Scientist: The target is fungal non-histone chromosomal protein 6: MPKAAKGKSGKVEKRRGKKDPNAPKRGLSAYMFFANEQRENVREENPGVSFGQVGKILGERWKALSDKQRAPYEAKAAADKKRYEDEKQAYNAQADGDEEESS

The starting nanobody, numbered sequentially along its chain, is: QVQLQESGGGLVQPGGSLRLSCAASGLSVEIYLMGWFRQAPGKEREFVAMIEGGRGYTDYADSVKGRFTISRDNGKNTVYLQMDSLKPEDTAVYYCAALEWDPDAPGGGYRVYSWGQGTQVTVSS

Computed backbone of the complex, before any changes:
Amino acid sequence: MPKAAKGKSGKVEKRRGKKDPNAPKRGLSAYMFFANEQRENVREENPGVSFGQVGKILGERWKALSDKQRAPYEAKAAADKKRYEDEKQAYNAQADGDEEESS
Amino acid sequence: QVQLQESGGGLVQPGGSLRLSCAASGLSVEIYLMGWFRQAPGKEREFVAMIEGGRGYTDYADSVKGRFTISRDNGKNTVYLQMDSLKPEDTAVYYCAALEWDPDAPGGGYRVYSWGQGTQVTVSS
Repeated sequence: MPKAAKGKSGKVEKRRGKKDPNAPKRGLSAYMFFANEQRENVREENPGVSFGQVGKILGERWKALSDKQRAPYEAKAAADKKRYEDEKQAYNAQADGDEEESS
Repeated sequence: QVQLQESGGGLVQPGGSLRLSCAASGLSVEIYLMGWFRQAPGKEREFVAMIEGGRGYTDYADSVKGRFTISRDNGKNTVYLQMDSLKPEDTAVYYCAALEWDPDAPGGGYRVYSWGQGTQVTVSS
């Protein structure tokens, strides 16, 4: 999200989250959780396959899952989204409280 | 609020070397697919290299295999592109990219979620 710029003497803006290594990290999708969990199995079961073939196999396996089989990954994604939102709220509240830093 | 910032570009002679860096915030380079693309004047942006999350499997465009090496430093949340044996045809703006697996892409491919601003690499005598 864009952040309002501030122009004031001595302390100015820099956007806190722009290059901040401590900025909250976005959450993963359900498919990303599935892909990260299954990627090594796909490579072990299919030695020597290319990056594109790994992606194809993962996508096919994901689409073949039932809703019940997807539910654990959807739960992980929902929890990670909440983790991200909580961290973002805390980070923004800390940034607002430290608004005056510039040097 | 994902930000990718490249650095390390410049002017170099043929046969020389450069190392590009991409500092990330708002995502984890250990988890996401990270890559480098380049765009020469008048050409489409093209794939150069990528590194997967986890164990760090890599892939390269044929034109750079054996000369370029992608790597990452998870502690600094940074991806690198080591470019050796540079040629004039490597001249381009180089972009860092964060990619996501996309099960709806043809062949189970991926899409670019975020681009960096780019850093110029010029290989000229």

Colleague: Every structure and binding effect here is a computer prediction, not a measurement.

Scientist: What does G26Y+Y32V+W101L+P103D do, across CDR1 and CDR3?

Colleague: It underperforms the start in silico and is dropped. Originally, binder Gly26 and Tyr32 meet target Arg26, Trp101 fills a patch including target Tyr31, Met32 and Phe51, and Pro103 rests against target Trp62. The variant cannot be placed reliably. Smaller side chains and a new charge may suit these largely nonpolar surfaces poorly.

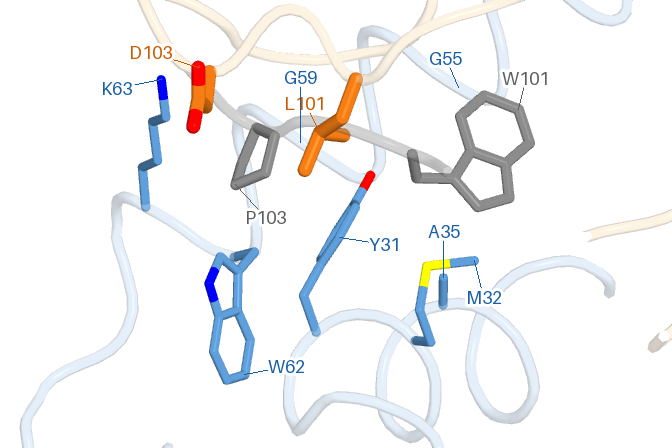
W101L+P103D near target Tyr31, Met32 and Trp62, with old side chains gray, new ones orange and target residues blue. Throughout, dashed lines are the polar contacts of just the one model drawn; the discussion ignores those that don't recur across predictions.

Scientist: And W101Y alone?

Colleague: Computed binding goes up, making this the best design so far. Binder Tyr101 keeps tryptophan's contacts with target Tyr31, Met32 and Ala35, gives up Phe51 and Gly55, reaches Leu58 and hydrogen-bonds to Arg39. A ring tipped with a hydroxyl seems to suit a hydrophobic patch with a polar rim.

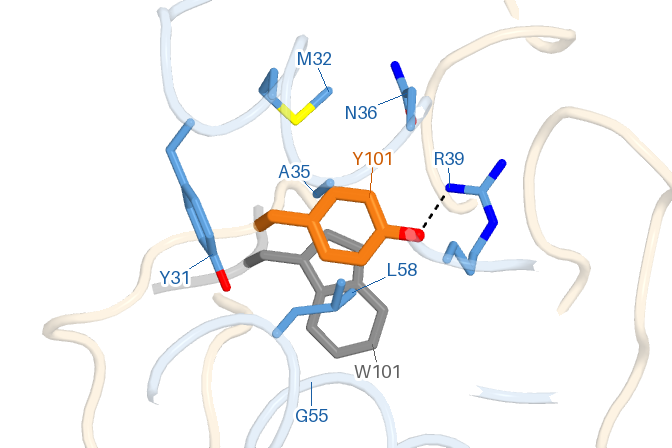
W101Y among target Tyr31, Met32, Arg39 and Leu58.

Scientist: What about adding I31Y+Y113D?

Colleague: The pair outperforms in silico and is kept. In CDR1, binder Tyr31 still lies against target Leu28 and adds a backbone hydrogen bond to Asn36. In CDR3, Asp113 replaces simple packing against target Arg26 with a salt bridge. Either swap could account for the gain.

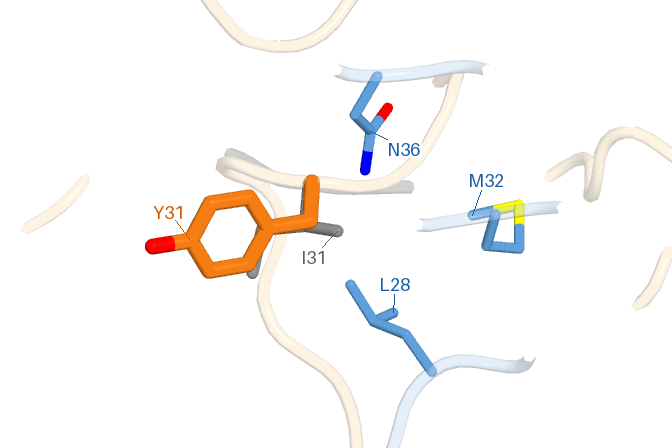
I31Y beside target Leu28, Met32 and Asn36.

Scientist: How does S28N+Y32K+G109R+Y110L fare?

Colleague: Computed binding goes down sharply, so it is discarded. Binder Tyr32 had hydrogen-bonded to target Arg26 and covered Leu28 and Met32, while binder Tyr110 covered target Phe51. No dependable complex emerges now. Removing both rings while adding positive charges near target Arg26 and Lys56 is a plausible cause.

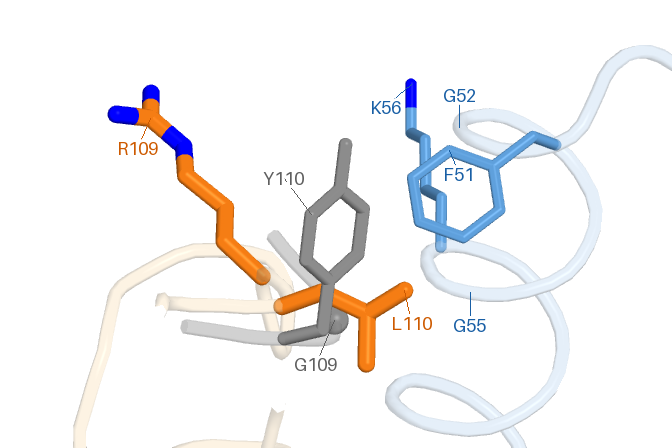
G109R+Y110L near target Phe51, Gly52 and Lys56.

Scientist: Suppose the step is L27V+Y101T.

Colleague: That underperforms the best design so far in silico. Binder position 27 only grazes the target either way. Thr101 retains target Tyr31 but loses Met32, Ala35, Arg39 and Leu58, suggesting that threonine is too short to span the patch.

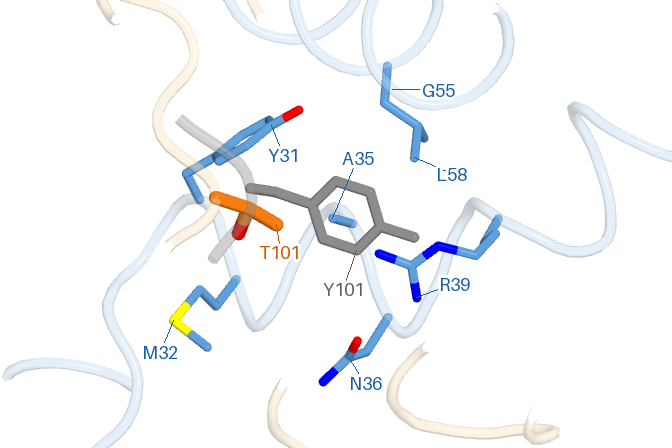
Y101T among target Tyr31, Met32, Ala35 and Leu58.

Scientist: What happens with G54D+G109W, in CDR2 and CDR3?

Colleague: Computed binding goes down. Both glycines had only skimmed the target. Binder Trp109 now leans on target Gly55 and Lys56, but Asp54 sits near the similarly charged target Glu40, and binder Gly53 loses its backbone hydrogen bond to target Arg39. Those costs may outweigh the added packing.

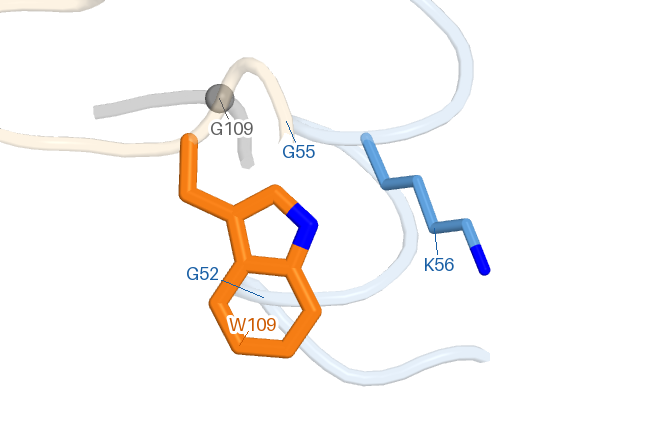
G109W beside target Gly52, Gly55 and Lys56.

Scientist: And L27I+Y31W+Y32F+D59W?

Colleague: Computed binding is about level, and the swaps are not kept. Binder Ile27 gains contact with target Arg26, Trp31 behaves like the tyrosine it replaces, and Trp59 spreads over target Arg43, Ser50, Phe51 and Val54. However, binder Phe32 loses target Met32 and, lacking a hydroxyl, the hydrogen bond to Arg26. Gains and losses may cancel.

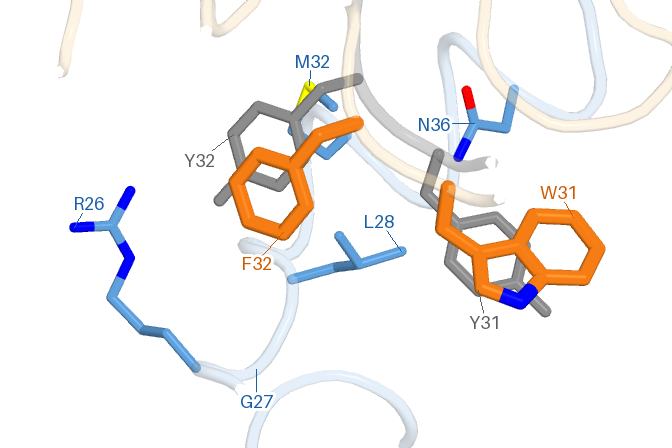
Y31W+Y32F near target Arg26, Leu28, Met32 and Asn36.

Scientist: What do two methionines do, G54M+G109M?

Colleague: They underperform the glycines in silico. Neither settles firmly on the target, while binder Gly53 loses its hydrogen bond to target Arg39 and binder Asp104 its salt bridge to target Lys63. The extra bulk may disturb the loops for little return.

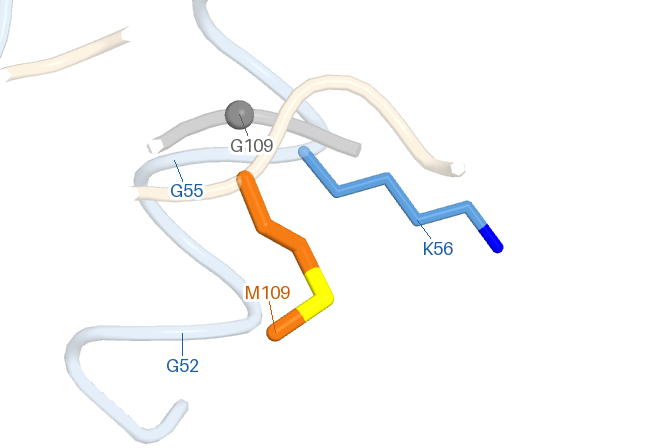
G109M near target Gly52, Gly55 and Lys56.

Scientist: How about S28G+G54I+R55G+Y57R, mostly in CDR2?

Colleague: This step sends computed binding down. Binder Ile54 reaches target Asn36 and takes over the backbone bond to Arg39. But Gly28 loosens contact with target Lys25, Gly55 forfeits the salt bridge to target Glu40, and Arg57 puts positive charge beside target Arg43, where tyrosine had made a hydrogen bond. A poorer charge match may be responsible.

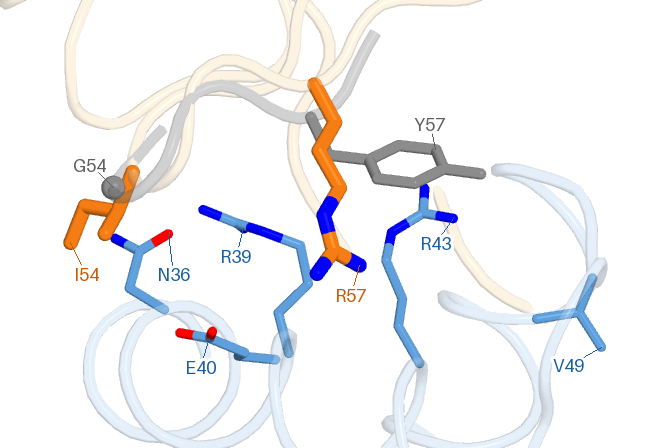
G54I+Y57R near target Asn36, Arg39, Glu40 and Arg43.

Scientist: What comes of G26L+Y31F+Y32T+Y101F?

Colleague: It underperforms by a wide margin in silico, with no trustworthy placement on the target. Binder Gly26 had bonded backbone to backbone with target Arg26, a geometry leucine may hinder. The ring at binder position 32 and the hydroxyls at 31 and 101 also disappear, so no single swap can be blamed.

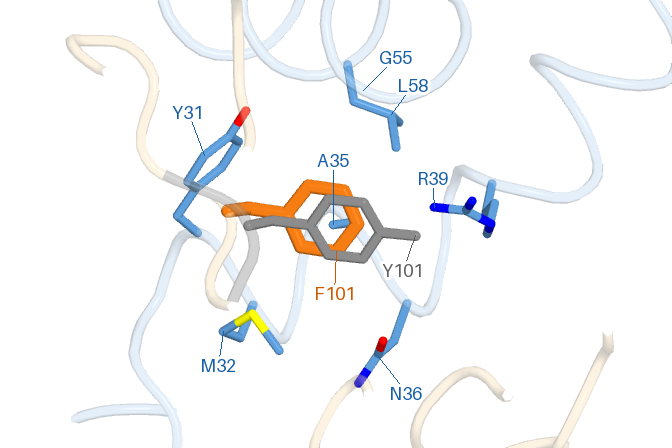
Y101F among target Tyr31, Met32, Arg39 and Leu58.

Scientist: And Y32F+Y101L?

Colleague: Computed binding goes down. Binder Phe32 still covers target Leu28 and Met32 but no longer hydrogen-bonds to Arg26. Binder Leu101, like threonine earlier, holds only target Tyr31, and the salt bridge from binder Asp104 to target Lys63 is lost. Hydrophobicity alone seems insufficient at 101.

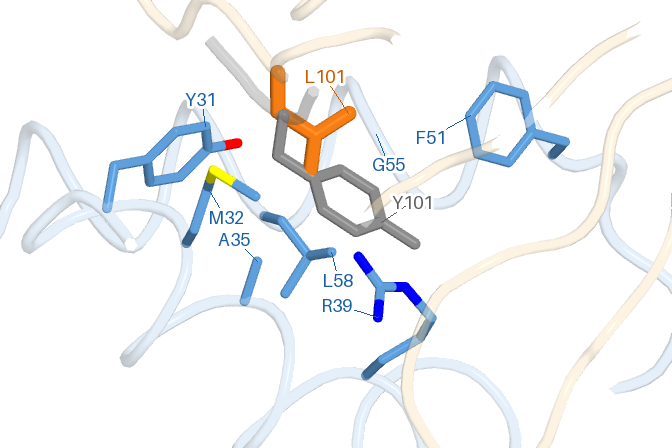
Y101L among target Tyr31, Ala35, Arg39 and Leu58.

Scientist: Where does Y31K+G53L+R55N+Y57K lead?

Colleague: Computed binding goes down steeply. Binder Lys57 takes over from Arg55 in pairing with target Glu40, and Lys31 touches target Leu28 and Met32, but Leu53 loses the backbone bond to target Arg39. The nanobody shifts, pulling its Gly26 off target Arg26 and its Tyr32 off target Leu28 and Met32. One replacement salt bridge apparently cannot compensate.

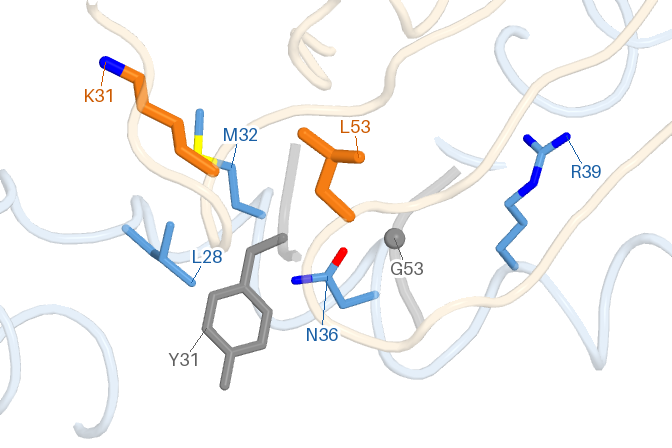
Y31K+G53L near target Leu28, Met32, Asn36 and Arg39.

Scientist: What is the effect of R55G+D113Y?

Colleague: The variant underperforms in silico. Binder Gly55 leaves target Glu40 without its arginine partner, and binder Tyr113 merely rests against target Arg26. Each swap removes a salt bridge, which suggests that matching these charges matters.

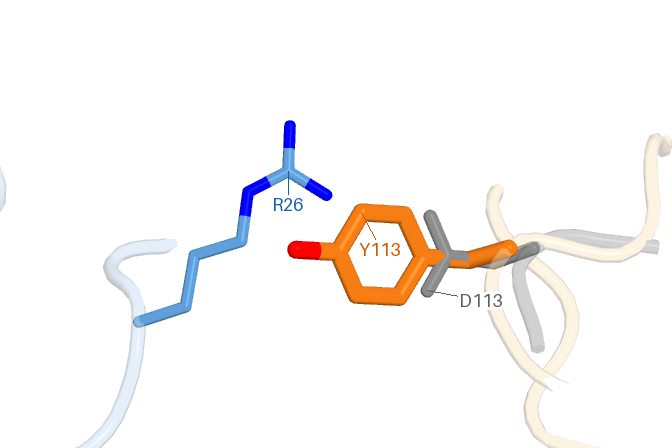
D113Y beside target Arg26.

Scientist: What about G53A+G54I+Y57R+E100V?

Colleague: Computed binding goes up, and this becomes the best design so far. Binder Ala53 preserves the backbone bond to target Arg39, and Ile54 gains target Asn36. Binder Arg57 pairs with target Glu40 despite nearby Arg43, while Val100 keeps target Met32 but surrenders a salt bridge to Arg26. G54I and Y57R appeared in an earlier losing step, so context matters, perhaps including the retained binder Arg55.

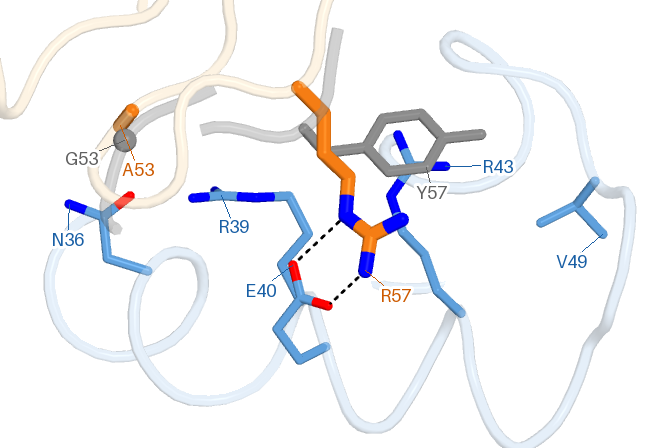
G53A+Y57R near target Arg39, Glu40 and Arg43.

Scientist: From there, how does L27A+E52D+P103R+Y110I do?

Colleague: It underperforms heavily in silico. The shorter binder Asp52 keeps its salt bridge to target Arg39 but loses Arg43 and Phe51. Binder Arg103 loses target Gly59 and Lys63, and Ile110 lacks tyrosine's hydrogen bond to the target Phe51 backbone. Binder Ala53 and Asp104 lose their polar links too, so the damage looks widespread.

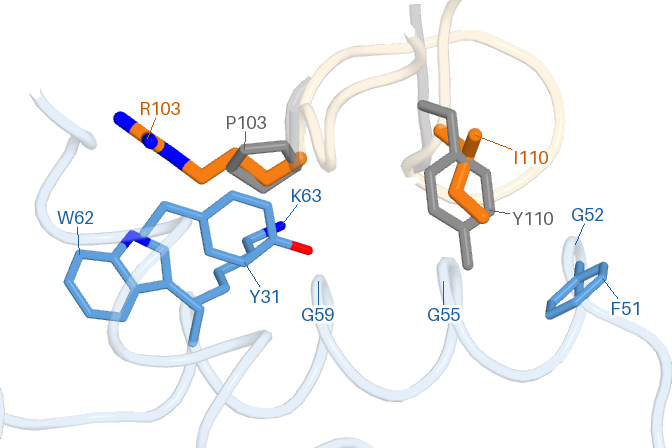
P103R+Y110I near target Tyr31, Phe51, Trp62 and Lys63.

Scientist: And Y31T+I54R+Y101L+D104N?

Colleague: Here computed binding goes down. Binder positions 31 and 54 keep their contacts, but Leu101 again reaches only target Tyr31, and neutral Asn104 cannot form a salt bridge with target Lys63. Target Arg39 also loses its polar links to binder Glu52 and Ala53, which probably adds to the cost.

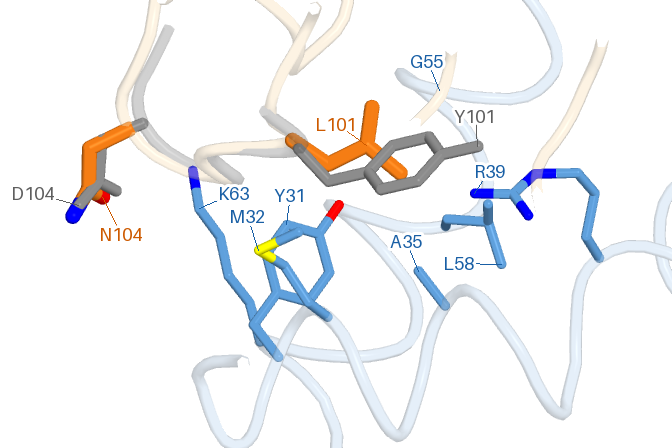
Y101L+D104N near target Tyr31, Arg39, Leu58 and Lys63.

Scientist: What does Y32G+I54T give?

Colleague: It falls far short, strongly underperforming in silico. Binder Gly32 has no side chain to cover target Leu28 and Met32, Thr54 loses target Asn36, and binder Val100 comes off target Met32. Uncovering that hydrophobic surface is a likely contributor.

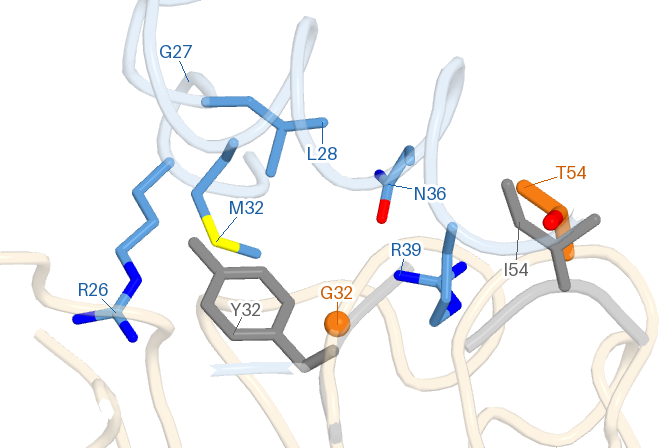
Y32G+I54T near target Leu28, Met32 and Asn36.

Scientist: How about L33I+A105P+P106D+Y110L?

Colleague: This outperforms the best design so far in silico and replaces it. Binder Pro105 settles against target Gly59, Glu60 and Lys63, where alanine had no lasting contact. Binder Ile33 and Leu110 keep target Phe51 covered, while position 106 stays clear of the target. Binder Tyr101 trades target Ala35 for Val54 and Gly55. The new packing may outweigh the lost hydrogen bonds to target Asn36 and Phe51.

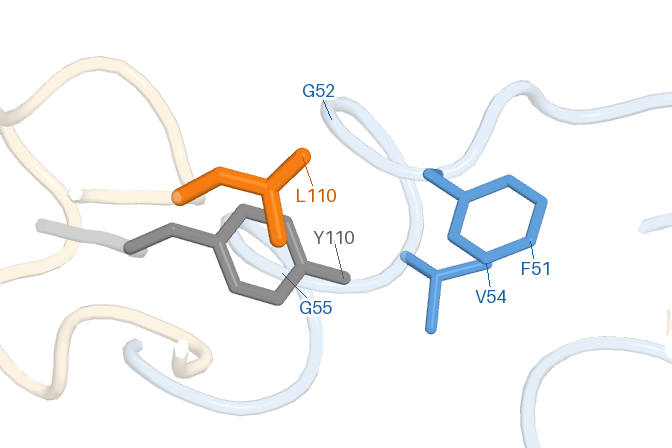
Y110L beside target Phe51, Gly52, Val54 and Gly55.

Scientist: And E52R+G107S?

Colleague: Computed binding goes down drastically, and no reliable complex is predicted. Binder Gly107 had only brushed target Lys56, whereas Glu52 had formed salt bridges with target Arg39 and Arg43. An arginine facing those two would probably be repelled.

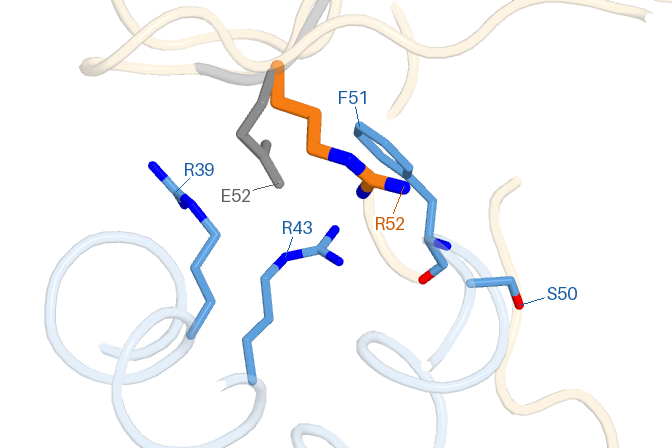
E52R, laid onto the earlier design's pose, near target Arg39, Arg43 and Phe51.

Scientist: Which design is best overall?

Colleague: The one completed by L33I+A105P+P106D+Y110L. It far outperforms the start in silico, with a confidently predicted interface. Its sequence is: QVQLQESGGGLVQPGGSLRLSCAASGLSVEYYIMGWFRQAPGKEREFVAMIEAIRGRTDYADSVKGRFTISRDNGKNTVYLQMDSLKPEDTAVYYCAALVYDPDPDGGGLRVDSWGQGTQVTVSS

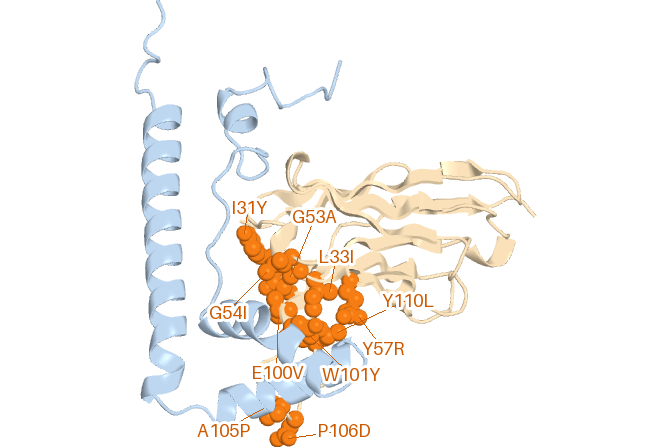
The final complex, with the target pale blue, the binder pale orange and side chains that differ from the start as orange spheres.

Scientist: So what does this target want from a binder?

Colleague: The predictions favor tyrosine at binder position 101, spanning target Tyr31, Arg39 and Leu58. That is the only swap tested alone, so the rest is inferred from combinations. They also favor binder Tyr32 and Val100 against target Met32, nonpolar side chains at binder 33, 50 and 110 around target Phe51, and prolines at 103 and 105 against the target's helices.

Among polar contacts, they favor binder Glu52 facing target Arg39 and Arg43, binder Arg55 near target Glu40, and binder Asp113 paired with target Arg26. Binder Gly26 and a small residue at 53 supply backbone hydrogen bonds to target Arg26 and Arg39, respectively.

The predictions argue against leucine or threonine at binder 101, losing the ring at 32, shortening or reversing the acid at 52, removing Arg55, and putting an acid at 54. Bulky replacements for binder Gly109 appear only in steps where computed binding goes down, even when they add contact.